# Mutations in a minibinder against a Streptomyces anti-sigma factor antagonist

The target was an anti-sigma factor antagonist from an unclassified Streptomyces.

Target sequence: MDITTTAGPGPGHAVMKLAGELDISTVGDIRAALAAAVTAYRQVVIDLGDLSFCDCSGIGALVAAKNSAARRGTHLTVRNIPDHLARLLHITGTPLPATPGTSLTIGGAAHHFPQGTAA

Starting binder: SSFDKKFLKKLGIKVYVFDKKGKKVKNVLNGKPSEEDLKEVKKALEAFQESLILDDEDYPVIINWSDNAEKFMKKVKEKPEIYKGKKIIIVSDQ

All structures and binding outcomes here were predicted by computation, not measured.

## I to R at position 53

Binder I53, in helix 2, had no steady contact with the target. Predicted affinity was essentially unchanged, and the starting design remained the running best. The arginine found no partner either, and salt bridges that appeared elsewhere brought no evident benefit.

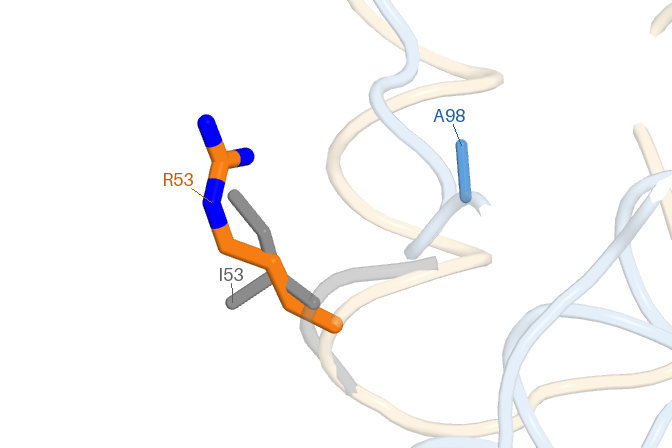
I to R at position 53 near target A98, with the old side chain gray, the new one orange and the target blue. These views use one predicted model apiece and draw its polar contacts as dashes; some don't hold up in repeat predictions, and the text doesn't count them.

## Q to N at position 49, E to G at 57, D to E at 93

Binder Q49 hydrogen-bonded to the backbone of target T92, E57 formed a salt bridge with target R31, and D93 grazed target R87. Predicted affinity decreased. E93 gained a salt bridge with R87, but the shorter N49 lost its hydrogen bond and G57 made no contact, losses that may have outweighed the gain.

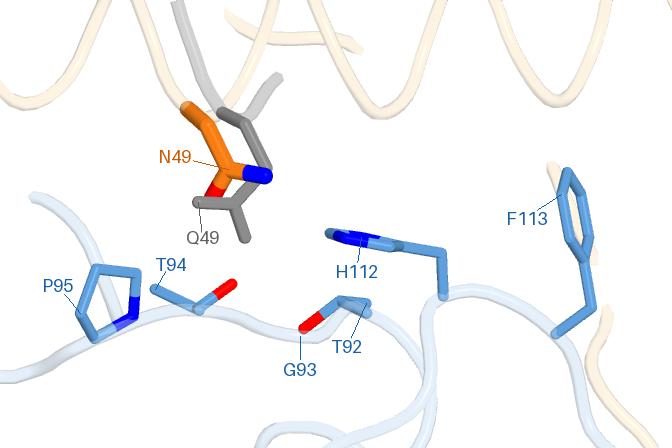
Q to N at position 49, with target T92 to P95.

## K to S at position 23, F to N at 48, D to F at 55, W to Y at 65

Binder F48, in helix 2, lay against target C56, I59 and T92. D55 brushed target A64, while K23 and W65 had no steady partners. The design scored far below the running best, and the binder could not be placed reliably. A polar asparagine facing a largely hydrophobic patch is a plausible, unproven cause.

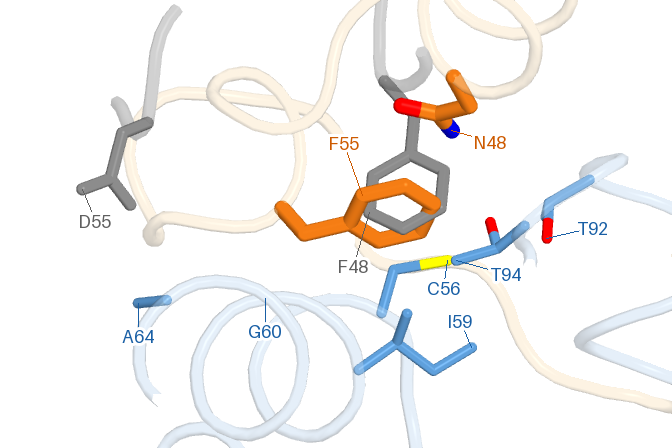
F to N at position 48 and D to F at 55, with target C56, I59, A64 and T92.

## D to A at position 58, N to Q at 68, F to L at 72, V to A at 91

Of these binder residues, only V91, in strand 4, steadily touched the target, at I91. Predicted affinity increased, making this the running best. In helix 3, L72 now packed against target F53, and Q68 just reached F53 and H84. A91 kept its contact and A58 made none. Covering the aromatic F53 may have helped, although no mutation can be credited alone.

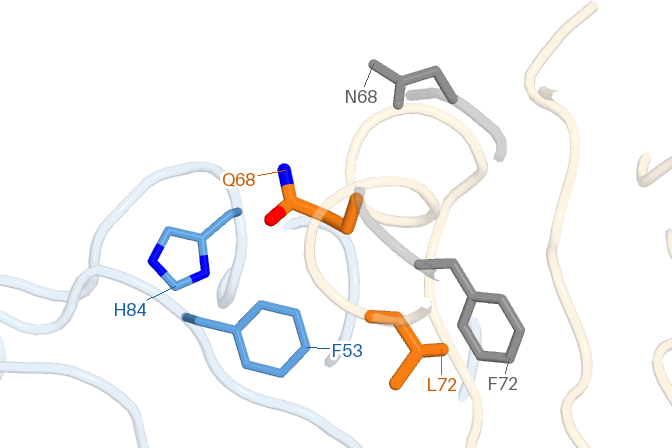
N to Q at position 68 and F to L at 72, with target F53 and H84 and the old binder overlaid on the new pose.

## K to D at position 20, W to E at 65, S to V at 66

Binder W65, in strand 3, rested on target R87 and I91 and hydrogen-bonded to the R87 backbone. K20 grazed target H90, and S66 had no steady contact. The combination was predicted to strengthen binding and was carried forward. E65 lay against target H84 and R87, forming a salt bridge with the arginine, while D20 and V66 made no lasting contact. Charge pairing is a possible explanation, though it was not isolated.

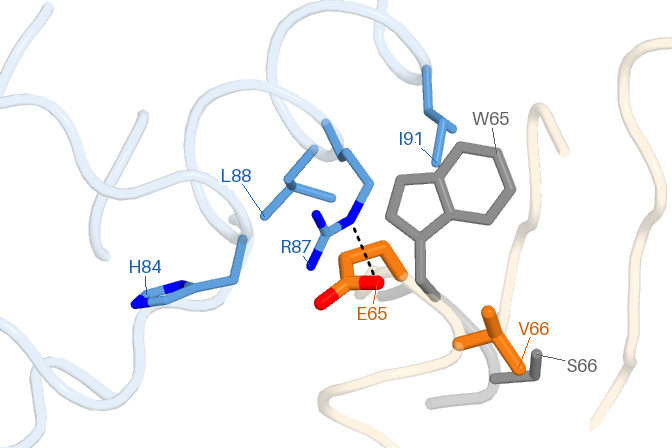
W to E at position 65 and S to V at 66, with target H84, R87, L88 and I91.

## A to M at position 91

Binder A91 packed against target I91. Predicted affinity was lower with methionine. It kept that contact, but binder E65 lost target H84 and binder D93 lost target H90, suggesting that the extra bulk displaced nearby parts of the interface.

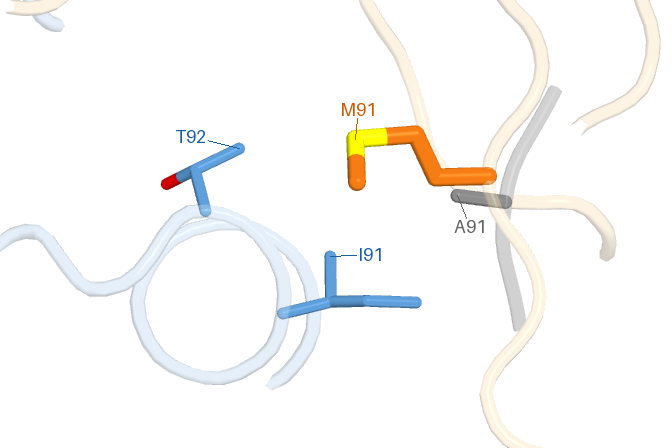
A to M at position 91, with target I91 and T92.

## L to S at position 52, I to N at 63, E to Q at 65, D to Q at 67

Binder L52 touched target V63 and T94. I63, in strand 3, packed against target C56 and shared a backbone hydrogen bond with it. E65 and D67 both paired with target R87. Predicted affinity decreased sharply. The pose shifted, N63 moved to target H84, S52 scarcely reached V63, and both salt bridges to R87 disappeared. Lost hydrophobic packing and lost charge could each have contributed.

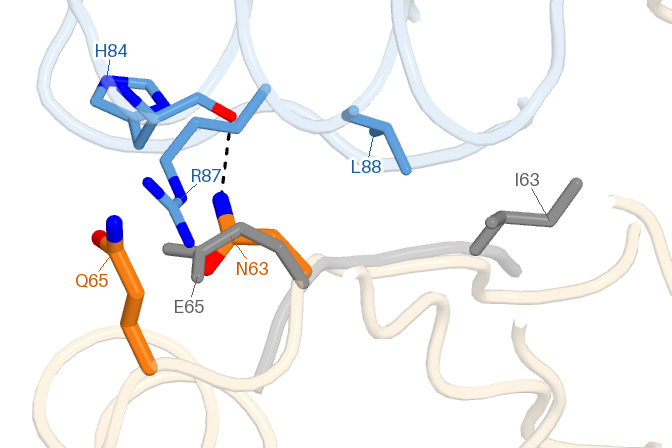
E to Q at position 65 and I to N at 63, with target H84, R87 and L88 and the old binder overlaid on the new pose.

## F to M at position 48

Binder F48 sat against target C56, I59 and T92. This single mutation was predicted to weaken binding greatly. Methionine touched the same residues, but the pose shifted and binder L52 came off target V63 and T94. The rigid ring probably seated helix 2 in a way a flexible chain could not.

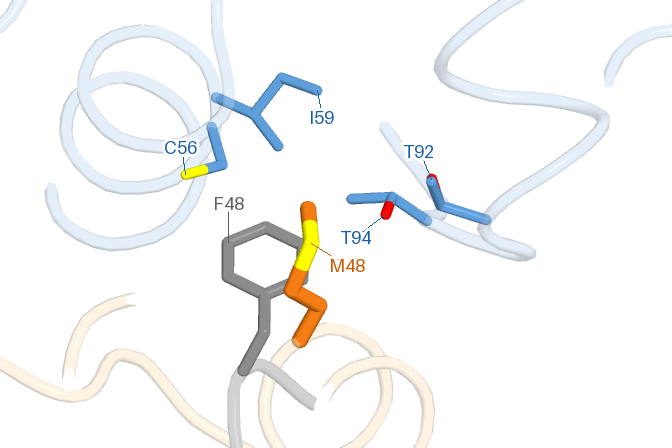
F to M at position 48, with target C56, I59, T92 and T94.

## I to A at position 63

Binder I63 held target C56 through both packing and a backbone hydrogen bond. The design was far inferior by the score. A63 only grazed target L88, the pose moved, and binder I62 and N64 left target D55. Alanine can make the same backbone bond, so the larger side chain probably helped hold the strand in place.

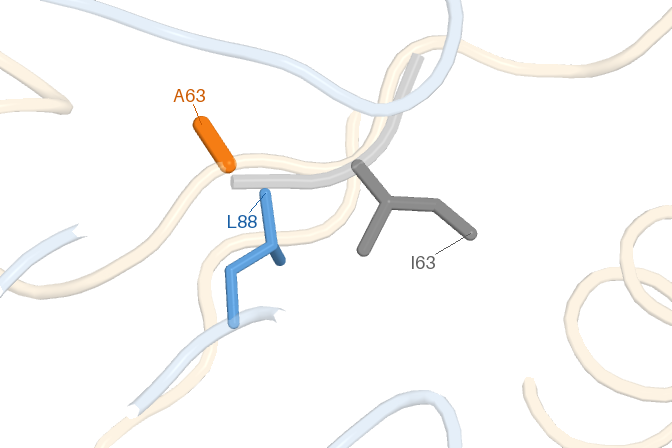
I to A at position 63, with target L88 and the old binder overlaid on the new pose.

## Q to E at position 49, E to R at 65, Q to V at 68

Binder Q49 hydrogen-bonded to target T92 and T94, E65 paired with target R87, and Q68 lay against target F53 and H84. Predicted affinity was much lower. E49 lost contact, R65 left R87, and V68 kept only F53. The backbone bond to target C56 passed from binder I63 to I62, suggesting that the strand slipped. Repulsion between the arginines may have contributed.

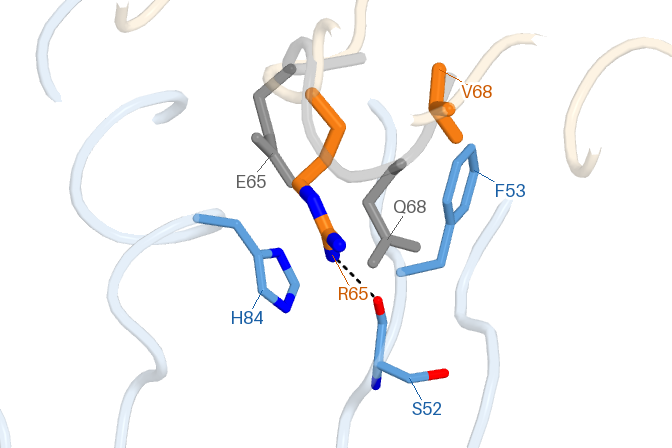
E to R at position 65 and Q to V at 68, with target S52, F53 and H84 and the old binder overlaid on the new pose.

## N to V at position 64

Binder N64, in strand 3, touched target D55 and hydrogen-bonded to the backbone of target C54. The design scored above the running best and replaced it. V64 packed against target F53 and D55, while binder Q68 gained hydrogen bonds to the backbone of target S52 and C54. Valine favors strands and offers a nonpolar surface to the F53 ring, either of which could explain the gain.

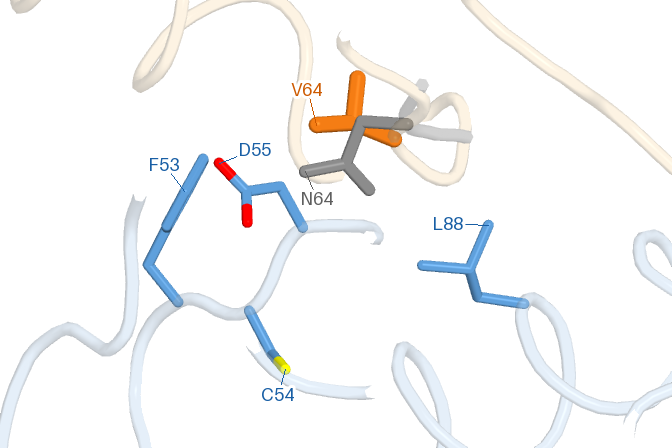
N to V at position 64, with target F53, C54, D55 and L88.

## L to A at position 72

Binder L72 rested on target F53. Predicted affinity decreased. Alanine still touched the ring, but its methyl group presumably covered less of it.

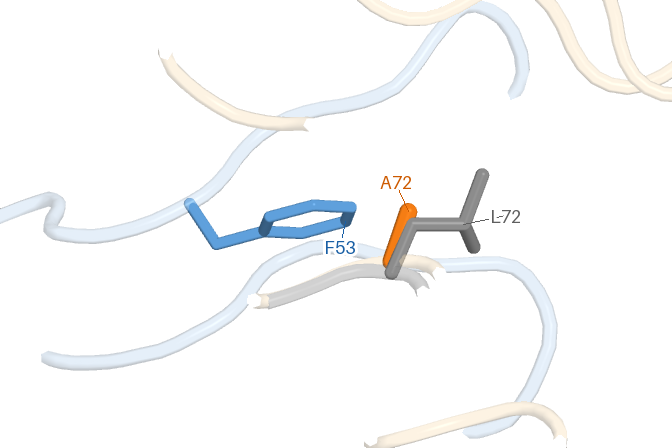
L to A at position 72, with target F53.

## F to E at position 48, V to L at 61, I to V at 62, I to V at 63

Binder F48 occupied its hydrophobic patch. In strand 3, V61 brushed target C56, I62 packed against target I24 and D55, and I63 held C56. The mutations were predicted to weaken binding severely. In the shifted pose, E48 and L61 had no steady contacts and V62 only skimmed its partners, although V63 retained its hold on C56. Since even methionine had fared poorly at position 48, the glutamate is a likely contributor.

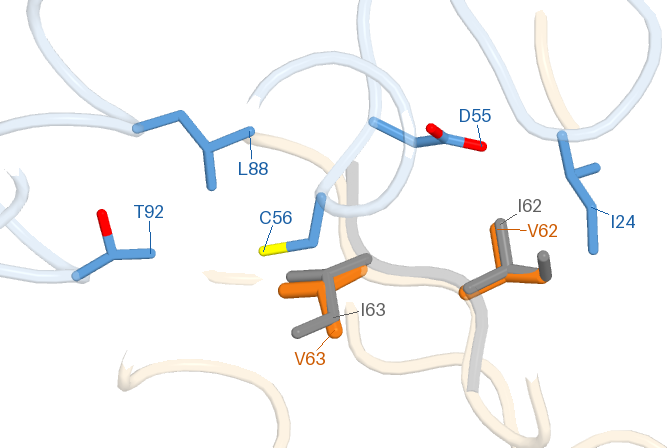
I to V at positions 62 and 63, with target I24, D55, C56, L88 and T92.

## Q to K at position 49, I to S at 63, Q to I at 68, K to H at 71

Binder Q49 hydrogen-bonded to target T92 and T94, and I63 to target C56. Q68 bonded to the backbone of target S52 and C54, and K71 to that of S52, both also touching target F53. The design scored far below the running best. All these hydrogen bonds were lost as the pose shifted, although H71 found target E21. S63 moved to target F53 and D55 while binder I62 took over the C56 bond, again suggesting a slipped strand.

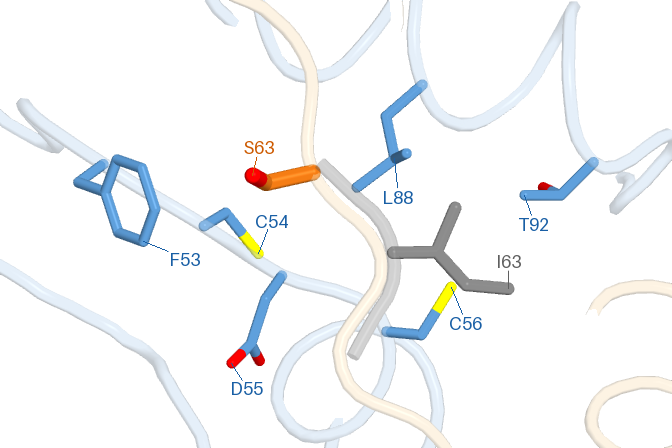
I to S at position 63, with target F53 to C56, L88 and T92.

## I to L at position 62

Binder I62 lay against target I24 and D55. Predicted affinity hardly changed, and the running best was retained. Leucine kept only I24, so a similarly sized hydrophobic side chain appeared sufficient.

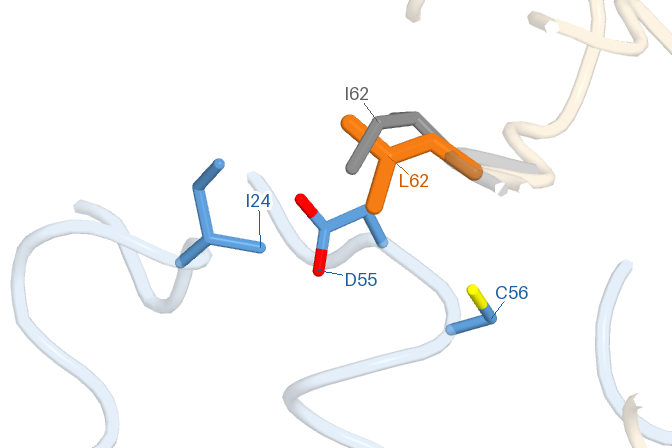
I to L at position 62, with target I24, D55 and C56.

## I to A at position 63, D to E at 67, Y to H at 83, K to Y at 86

Binder I63 held target C56, D67 paired with target R87, and Y83 and K86 touched target I24. The result was far inferior by the score. E67, H83 and Y86 kept those partners, whereas A63 touched C56 without the backbone bond. The earlier alanine mutation alone suggests that position 63 could account for much of the loss.

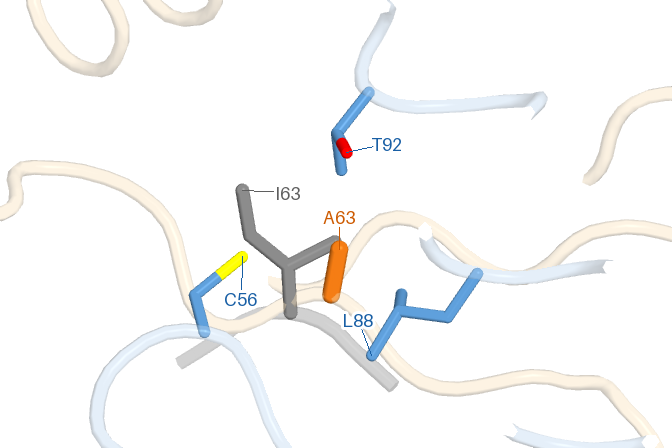
I to A at position 63, with target C56, L88 and T92.

## K to V at position 75

Binder K75, in helix 3, formed salt bridges with target E21 and D23 and touched target F53. Predicted affinity stayed about level, and the mutation was not kept. V75 only brushed D23, while binder K79 gained a hydrogen bond to target S25. Either the salt bridges contributed little or the new contact compensated.

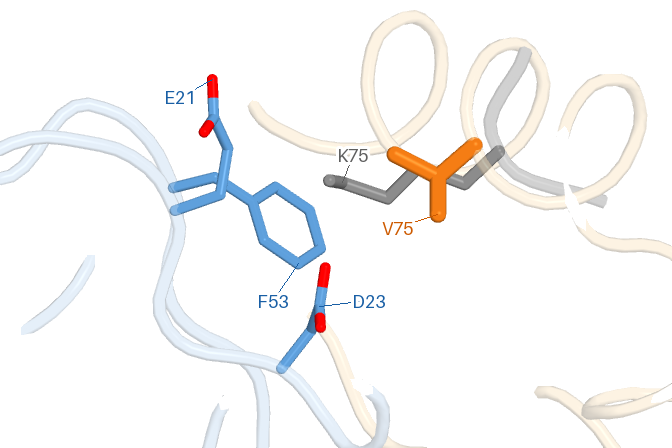
K to V at position 75, with target E21, D23 and F53.

## The final design and the target's preferences

The best design overall came from N to V at position 64, added to the mutations carried forward at positions 20, 58, 65, 66, 68, 72 and 91. Its predicted affinity was far higher than that of the starting binder, and its interface was modelled with confidence.

Final binder: SSFDKKFLKKLGIKVYVFDDKGKKVKNVLNGKPSEEDLKEVKKALEAFQESLILDDEAYPVIIVEVDQAEKLMKKVKEKPEIYKGKKIIIASDQ

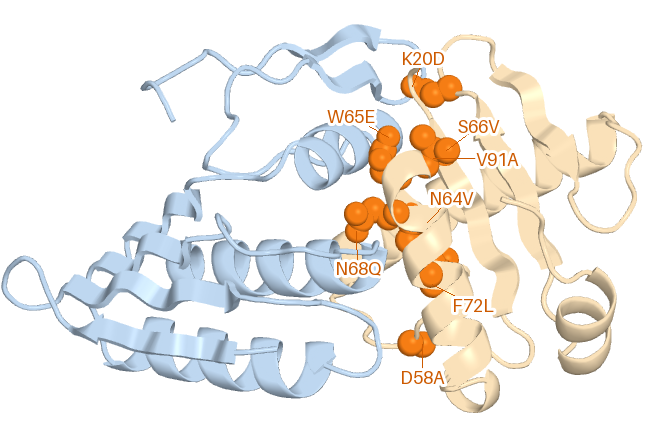
The final complex, with the target pale blue, the binder pale orange and side chains that differ from the start as orange spheres.

The predictions favored a hydrophobic core around target C56, with phenylalanine at binder position 48 and isoleucine at 63, whose backbone also bonded to C56. At target F53 they favored valine at binder position 64 and leucine over alanine at 72. Beside target I91, alanine suited binder position 91 better than methionine.

The favored designs also had an acidic residue at binder position 65 facing target R87, and glutamines at 49 and 68 bonding to the target backbone, although these were changed only in combinations. Binder positions 53, 62 and 75 tolerated the single mutations tried. The predictions argued most strongly against replacing the ring at binder position 48 or shrinking the side chain at 63.